The target is limonene-1,2-epoxide hydrolase from Actinomycetota.

Target sequence: MSSAPSPAATVDAFIAAICADDLERALTMVSDDVVYDNVPVGAVEGPDGIRQVLGGFLAPATGIDWVVHRQVAEGGTVMNERTDRFEMGGTWHELPVMGVFEVADGRITLWRDYFDMAPLQALLGGG

Starting nanobody, numbered sequentially along the chain: QVQLQESGGGLVQAGGSLRLSCAASGNVSSINGVGWYRQAPGKEREFVAAIMAFDLTAYADSVKGRFTISRDNAKNTVYLQMNSLKPEDTAVYYCASDRRKYWGQGTQVTVSS

Modelled complex:
Amino acid sequence: MSSAPSPAATVDAFIAAICADDLERALTMVSDDVVYDNVPVGAVEGPDGIRQVLGGFLAPATGIDWVVHRQVAEGGTVMNERTDRFEMGGTWHELPVMGVFEVADGRITLWRDYFDMAPLQALLGGG
Amino acid sequence: QVQLQESGGGLVQAGGSLRLSCAASGNVSSINGVGWYRQAPGKEREFVAAIMAFDLTAYADSVKGRFTISRDNAKNTVYLQMNSLKPEDTAVYYCASDRRKYWGQGTQVTVSS
């Protein structure tokens, strides 16, 4: 058991890879059938779905700093409270997020984020 | 490989409007996250607007309320509608995709007073 990372460690490494702007490394930590569910907007499947959606979210960002405040794990389920910070146009923006992950065999099979879309749109200045 | 081509730039009087287009070809997955940037003479390239996942849009403070970014997925094209143009908007405008890995050649926008 010590030779494979725990579910919590898997999620930690996943978030660290994203913060390092290394999406391809992050995608090595998900299963082929992973579900990426952004609850206010919908879900996609597979590593290519994550690449398209997360890459699209981060397209204008020049810095990524997702700060995990609390994390709990039970079995293959990991839940965290975090602030997803990103730099765009020289300014850091912050989005509070609650995340739920399922991890099997050292790979994420579900990544579900809960967040409020209205504050996000206000921070970005869009309509 | 992705190729981006801007069009729609030109000379316009202050208060006027222009619509820029960014047409993508090749592996068109990049149109989901496209940004517009601009560079005035003697200044650094700066962010103008982006269209992101789920059609979220972002704007620099200097253009909020005047510029609108949109896309037409059938044409693999992102648009920047620029209204109420000011001399300060004079710049070369670039579109970029894949986290600024791919850039267009740029289109000149000149706003006369």

All structures and outcomes described here are computed predictions, not laboratory measurements.

## Variant 1: N32S and A53L

With N32S in CDR1 and A53L in CDR2, the variant ranks far worse than the starting design, which remains the reference. Binder Asn32 originally hydrogen-bonds to the backbone of target Gln52, and Ala53 rests against Val53 and Phe57 of the same helix. The variant has no reliable modelled pose. Leucine may be too bulky here, but the shortened residue 32 could also be responsible.

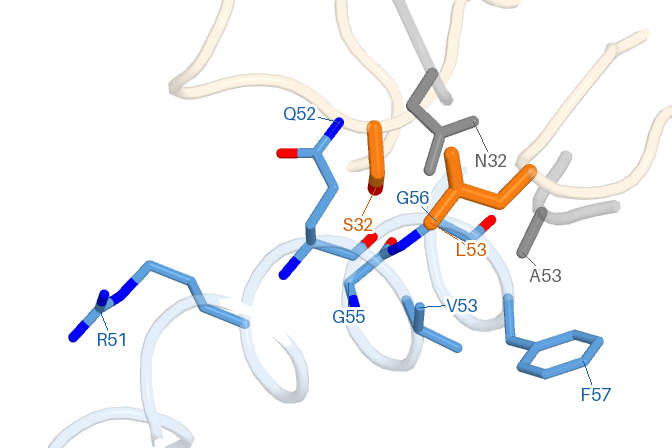
N32S and A53L overlaid on the earlier pose near target Gln52, Val53 and Phe57, with old side chains gray, new ones orange and target residues blue. Each close-up shows one of several predicted models, with close polar atoms joined by dashes; only those that persist from model to model count as bonds in the text.

## Variant 2: A53S

A53S outperforms the reference in silico and replaces it. Serine keeps alanine's packing against target Val53 and Phe57, reaches Gly56, and adds hydrogen bonds to the backbone of Val53 and Phe57. Binder Asn32 also gains contacts with target Arg51 and Gly55. A hydroxyl group seems to suit this spot because it can engage the helix backbone while adding little volume.

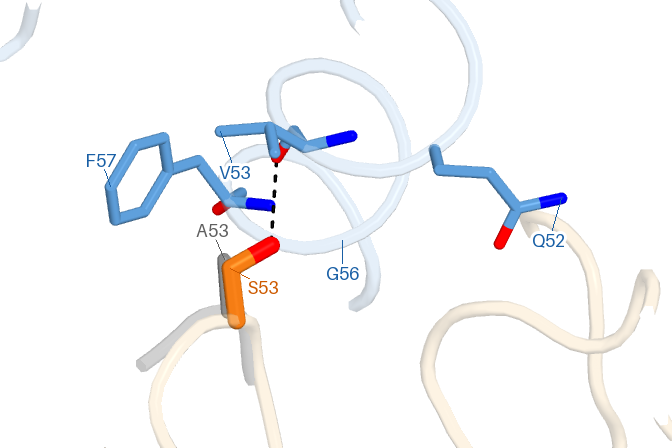
A53S beside target Val53, Gly56 and Phe57.

## Variant 3: S30L and R99S

Combining S30L in CDR1 with R99S in CDR3 ranks far worse, and the reference stands. Binder Ser30 contacts target Gln52 through its backbone. Arg99 does much more, forming a salt bridge with target Asp21, hydrogen-bonding to the backbone of Leu58 and Ala61, and packing against Leu58 and Ala59. No dependable pose emerges for the variant. Losing arginine's charge and reach is the likelier cause, although the mutations are not separated.

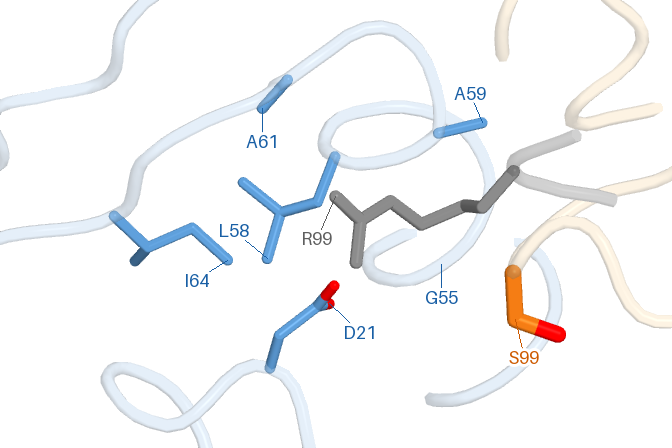
R99S near target Asp21, Leu58, Ala59 and Ala61.

## Variant 4: N32Q and Y59L

N32Q in CDR1 and Y59L in CDR2 leave the ranking essentially unchanged and are not kept. Binder Gln32 still touches target Gln52 but loses asparagine's hydrogen bond to Arg51 and its packing on Gly55 and Gly56. Leu59 preserves tyrosine's backbone hydrogen bond with target Leu124, which needs no particular side chain, and lies against Gly125 and Gly126. Either both changes matter little or their effects cancel.

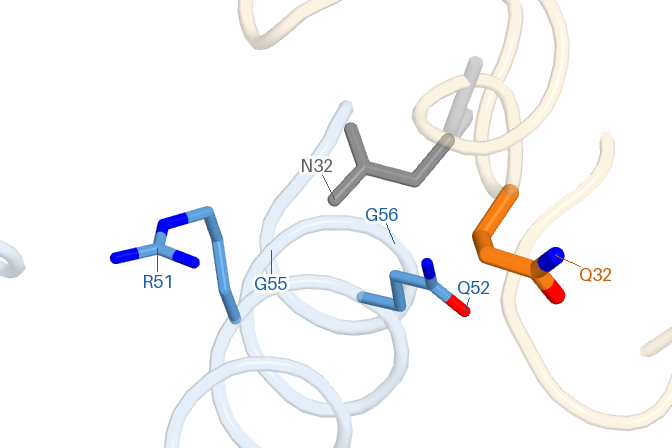
N32Q beside target Arg51, Gln52, Gly55 and Gly56.

## Variant 5: F54M and T57S

The CDR2 pair F54M and T57S ranks better and gives a new reference. Binder Met54 retains phenylalanine's contacts with target Val41, Val53 and Phe57 and extends to Asn38. Residue 57 only grazes target Leu124 and Gly126, before and after. Elsewhere, binder Met52 gains contact with target Met88, while Asn32 loses contacts with the helix. Flexible methionine may fit between strand and helix better than a rigid ring, though its effect is not isolated.

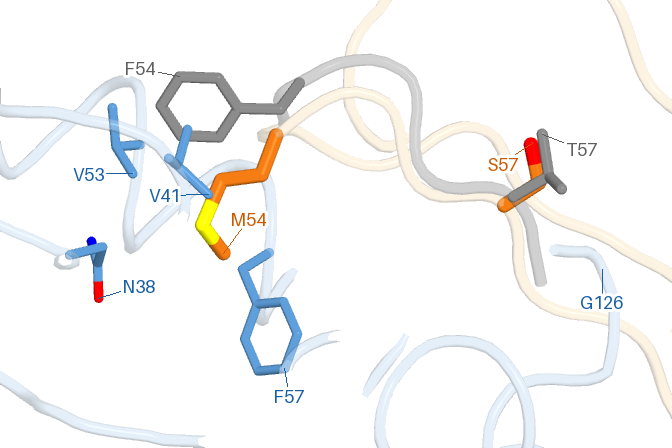
F54M and T57S with target Asn38, Val41, Val53, Phe57 and Gly126.

## Variant 6: A50W and S57Y

Introducing A50W and S57Y into CDR2 makes the design rank far worse, so both are discarded. Binder Ala50 sits against target Pro60, while Ser57 lies at the edge of the interface. With the aromatic replacements, the model cannot place the binder confidently. Tryptophan plausibly overfills a space that a methyl group already spans, but tyrosine may contribute too.

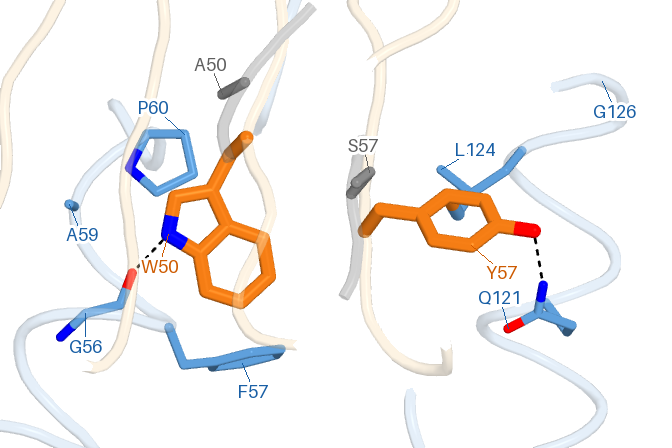
A50W and S57Y near target Pro60, Leu124 and Gly126.

## Variant 7: S53G

On its own, S53G underperforms in silico by a wide margin, and serine stays. Binder Ser53 hydrogen-bonds to and packs against the target helix from Val53 to Phe57, whereas glycine makes no lasting contact. Its neighbours suffer too: binder Met52, Met54 and Leu56 lose contact with target Met88, Phe57 and Leu120, respectively. Removing the side chain probably both frees the loop and takes away an anchor.

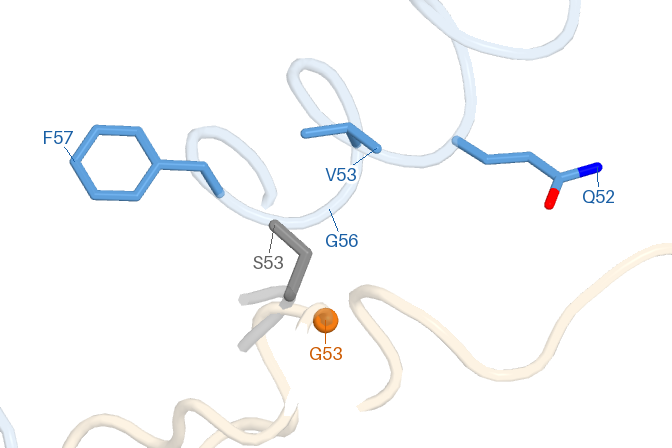
S53G beside target Val53, Gly56 and Phe57.

## Variant 8: S57V and Y59W

The variant carrying S57V and Y59W in CDR2 ranks worse and is dropped. Binder Val57 gains a backbone hydrogen bond to target Gln121 that serine lacks. Trp59 spreads over target Gly125 to Gly127 but loses tyrosine's backbone bond with Leu124, and binder Met54 loses contact with target Val53. Extra surface against a glycine tail, which is probably mobile, may be poor compensation.

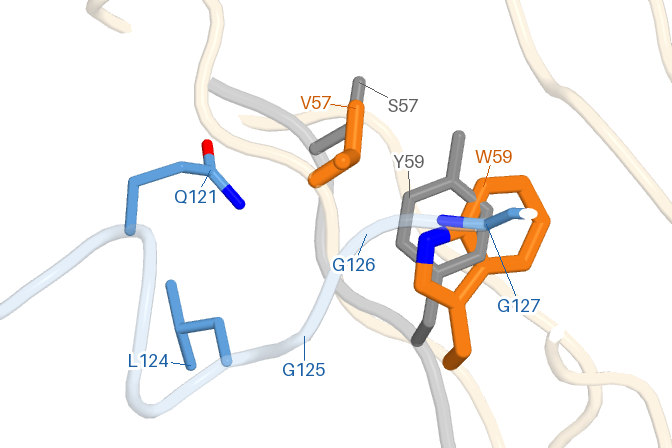
S57V and Y59W near target Gln121, Leu124 and Gly125 to Gly127.

## Variant 9: A58Y and R99L

A58Y in CDR2 together with R99L in CDR3 underperforms in silico, leaving the reference in place. Binder Tyr58 extends alanine's contact with target Leu124 to Pro60 and Met88 and hydrogen-bonds to the Gly89 backbone. However, binder Ala50 and Met52 lose their own contacts with Pro60 and Met88. Leu99 packs on target Leu23, Gly55 and Ala59 but cannot reproduce arginine's salt bridge to Asp21. The new packing appears not to repay what is lost.

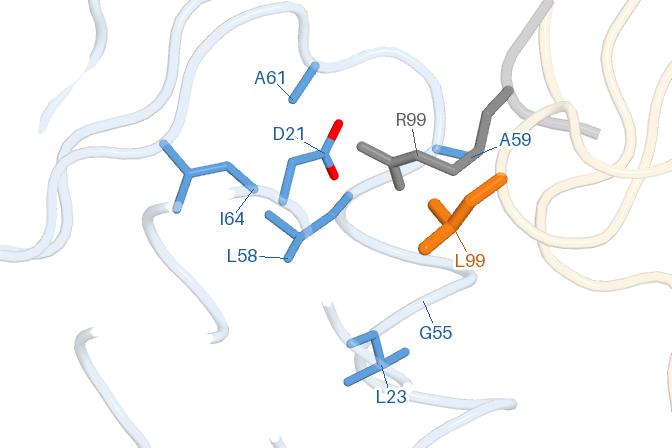
R99L among target Asp21, Leu23, Gly55 and Ala59.

## Variant 10: L56R

The single CDR2 mutation L56R ranks far worse and is rejected. Binder Leu56 nestles among target Phe57, Leu120, Gln121 and Leu124, a largely hydrophobic patch between helices. Arginine retains only the Leu124 contact. Binder Met54 and Ala58 also lose packing, while Asp55 and Ser57 form backbone bonds with the target's glycine tail. The patch probably resists burying a charge, and the loop shifts in response.

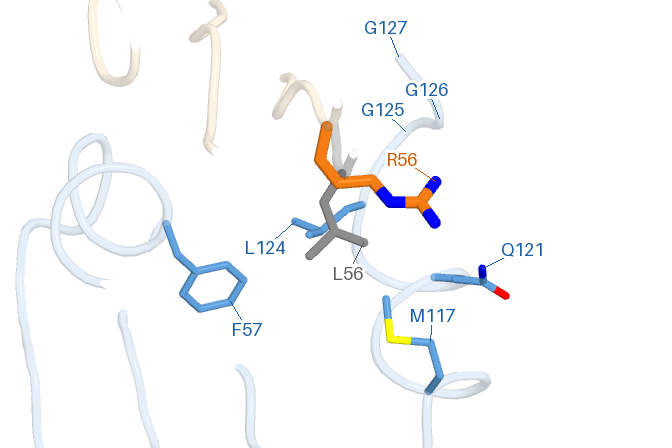
L56R near target Phe57, Met117, Gln121 and Leu124.

## Variant 11: S53Y and L56Y

With S53Y and L56Y in CDR2, the design ranks far below the reference, which is retained. The mutations replace both the small hydrogen-bonding residue against the target helix and the leucine beside target Phe57 and Leu124. No trustworthy pose results. Either ring could crowd its site, and the pair does not reveal which matters more.

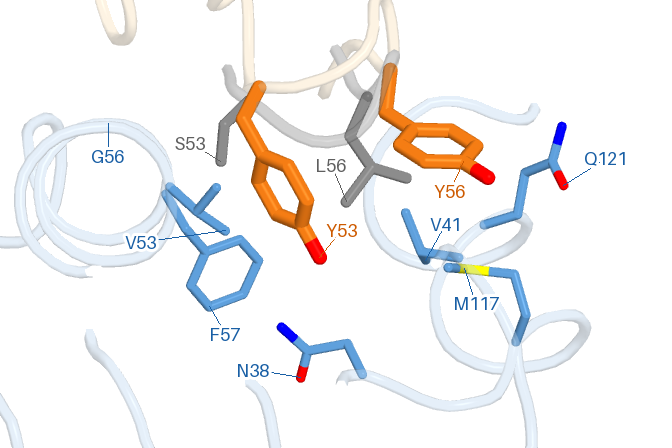
S53Y and L56Y near target Val53, Gly56, Phe57 and Gln121.

## Variant 12: L56W

L56W alone underperforms severely in silico, so leucine is kept. The binder no longer has a well-defined pose, leaving no new contacts to compare with leucine's packing on target Phe57, Leu120 and Leu124. Tryptophan is largely nonpolar, so hydrophobicity is apparently not enough. Taken with L56R, this suggests that the patch selects for size and shape as well.

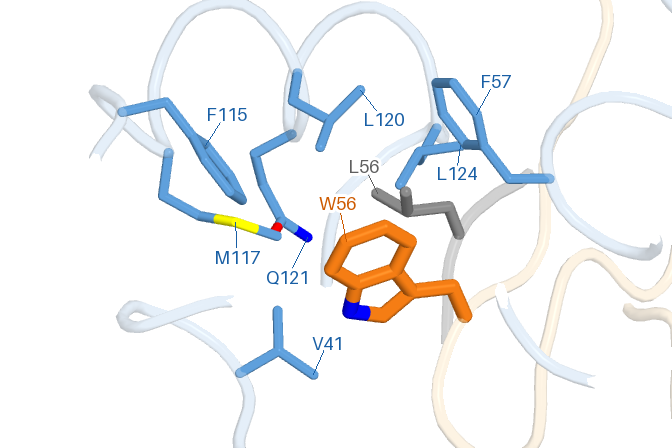
L56W among target Phe57, Met117, Leu120 and Leu124.

## Variant 13: S53Q and Y59G

Pairing S53Q with Y59G in CDR2 ranks far worse, and neither is carried forward. The variant's pose is uncertain. Glutamine can form hydrogen bonds, but is probably too long to make those of binder Ser53 with the backbone of target Val53 and Phe57. Glycine at 59 may also loosen the segment that tyrosine occupies beside target Leu124.

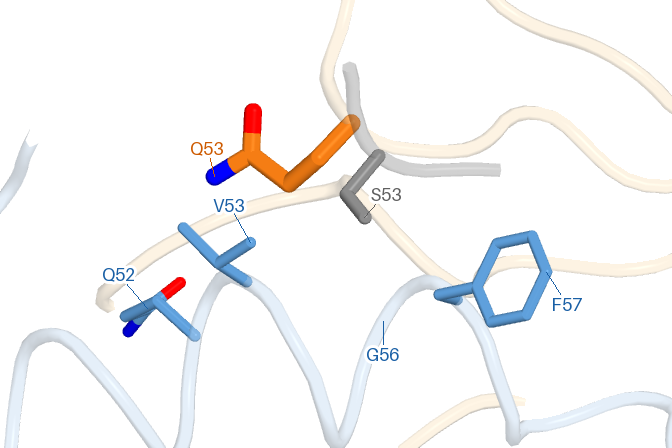
S53Q beside target Val53, Gly56 and Phe57.

## Variant 14: Y59V and R99H

Y59V in CDR2 and R99H in CDR3 together rank far worse, and the reference holds. Binder Val59 loses tyrosine's contacts with target Leu124, Gly125 and Gly126. His99 hydrogen-bonds to target Asp21 and touches Leu23, but gives up arginine's contacts with Leu58 and Ala59. Binder Arg100 takes over the salt bridge, while Met54 and Ala58 lose packing. A salt bridge to Asp21 is evidently not sufficient when the surrounding fit changes.

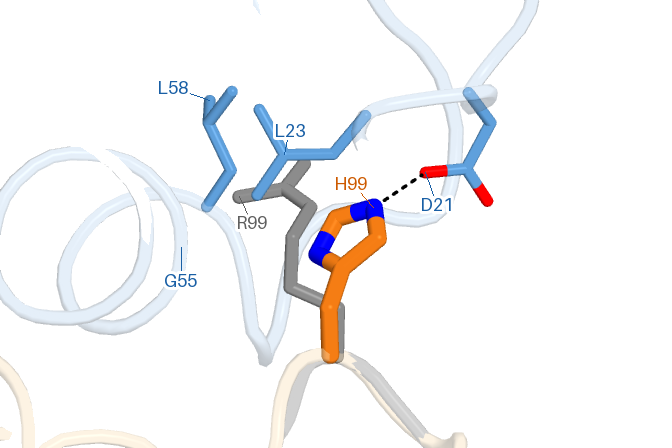
R99H near target Asp21, Leu23 and Leu58, with the old binder overlaid on the new pose.

## Variant 15: S57T and R100H

S57T in CDR2 with R100H in CDR3 outperforms the reference in silico and takes its place. The restored binder Thr57 makes a backbone hydrogen bond to target Gln121, where serine had little contact. His100 trades arginine's hydrogen bonds to the backbone of target Ala59, Pro60 and Ala61 for packing on Pro60. Binder Met54 loses target Val53 but gains Met117, and Phe47 and Arg99 gain Met88 and Leu58, respectively. A ring against proline may seat the binder better, but neither mutation can be credited alone.

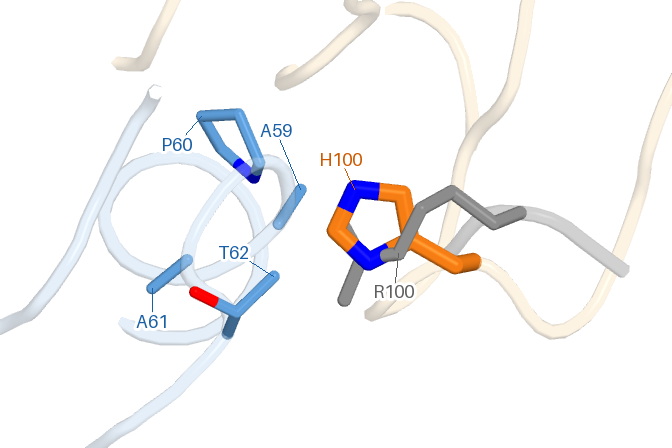
R100H beside target Ala59, Pro60 and Ala61.

## Variant 16: Y59D

Y59D in CDR2 ranks about level with the reference and is not adopted. Binder Tyr59 now only brushes target Leu124, Gly125 and Gly126, and aspartate does the same. Binder Leu56 gains contact with target Met117, while framework Lys64 loses Gly125. Tolerance of so different a side chain suggests a peripheral, solvent-exposed position.

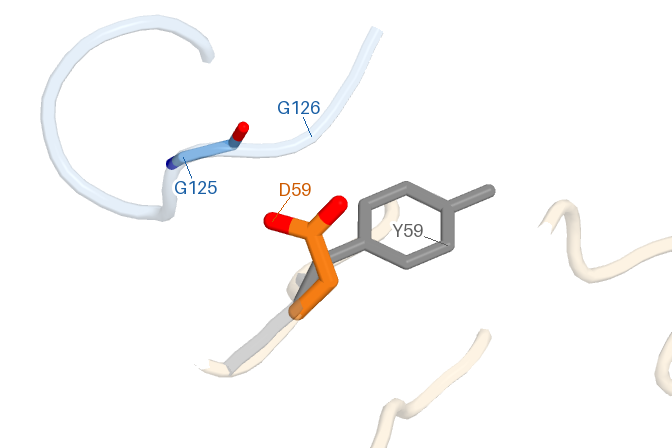
Y59D near target Gly125 and Gly126.

## Variant 17: M54L and H100R

The combination of M54L in CDR2 and H100R in CDR3 ranks far worse, so the reference is unchanged. Binder Met54 touches target Asn38, Val41, Phe57 and Met117, but leucine reaches only Val41. Arg100 exchanges histidine's packing on target Pro60 for hydrogen bonds to the Ala59 and Ala61 backbone, while binder Arg99 loses its own bonds to those residues. Earlier references accommodate Arg100, so suspicion falls on the shorter, branched leucine, though competition between the arginines may add to the loss.

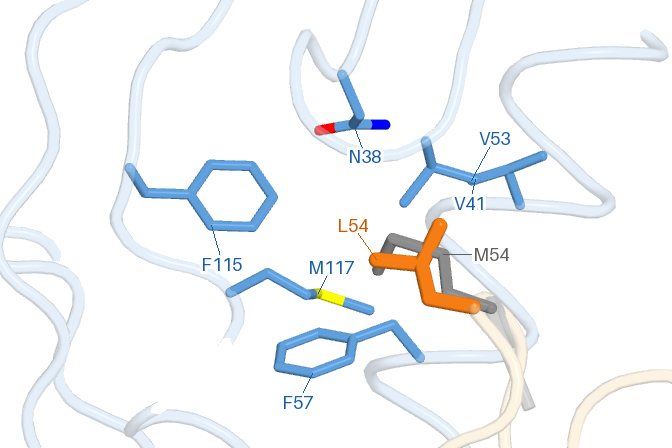
M54L among target Asn38, Val41, Phe57 and Met117.

## Variant 18: Y59R

Y59R makes no appreciable difference to the ranking, and tyrosine stays. Binder Arg59 forms a backbone hydrogen bond with target Leu124, which tyrosine only skims, and binder Leu56 again picks up target Met117. Since either charge is tolerated, this side chain probably contributes little.

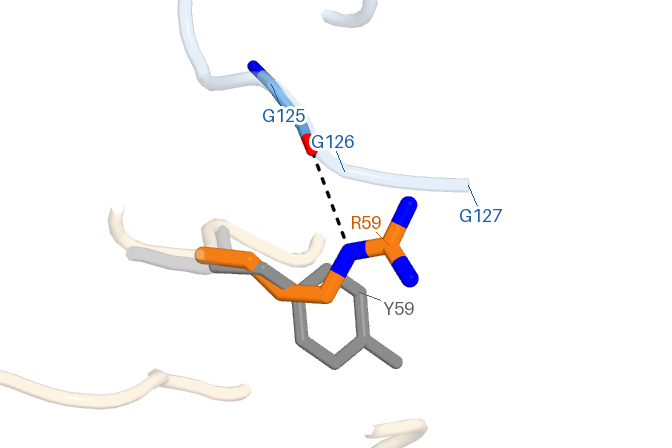
Y59R near target Gly125, Gly126 and Gly127.

## What the target wants

The best design is variant 15, which ranks far better than the start and has a confidently predicted interface. It carries A53S, F54M and R100H, with position 57 back at its original threonine.

Final sequence: QVQLQESGGGLVQAGGSLRLSCAASGNVSSINGVGWYRQAPGKEREFVAAIMSMDLTAYADSVKGRFTISRDNAKNTVYLQMNSLKPEDTAVYYCASDRHKYWGQGTQVTVSS

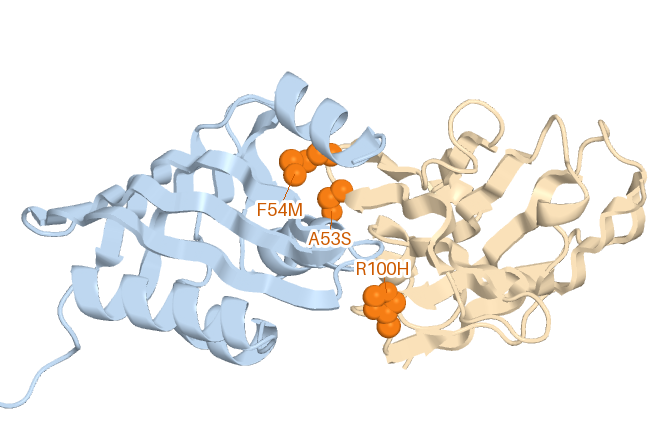
The final complex, with the target pale blue, the binder pale orange and side chains that differ from the start as orange spheres.

The predictions favor an interface carried mainly by CDR2. Binder position 53 calls for a small side chain, preferably serine, that hydrogen-bonds to the target helix around Val53 and Phe57. Position 54 suits a long, flexible hydrophobe such as methionine, reaching target Val41, Phe57 and Met117. Position 56 favors leucine against target Phe57, Leu120 and Leu124. Binder Phe47, Ala50, Met52 and Ala58 extend this nonpolar surface across target Pro60, Met88 and Leu124.

In CDR3, the models favor Arg99, which pairs with target Asp21 while gripping the backbone around Ala59. His100 against target Pro60 is favored in combination with Thr57, although the evidence for both positions comes from paired mutations. Binder position 59 is comparatively permissive, accepting tyrosine, aspartate or arginine.

The clearest things to avoid are glycine at 53 and arginine or tryptophan at 56. Paired mutations also caution against large residues at 50 and 53, leucine at 54, and replacing Arg99. Added contacts with the target's glycine tail bring no evident predicted benefit, whereas a close fit around its Phe57 and Pro60 marks the better-ranked designs.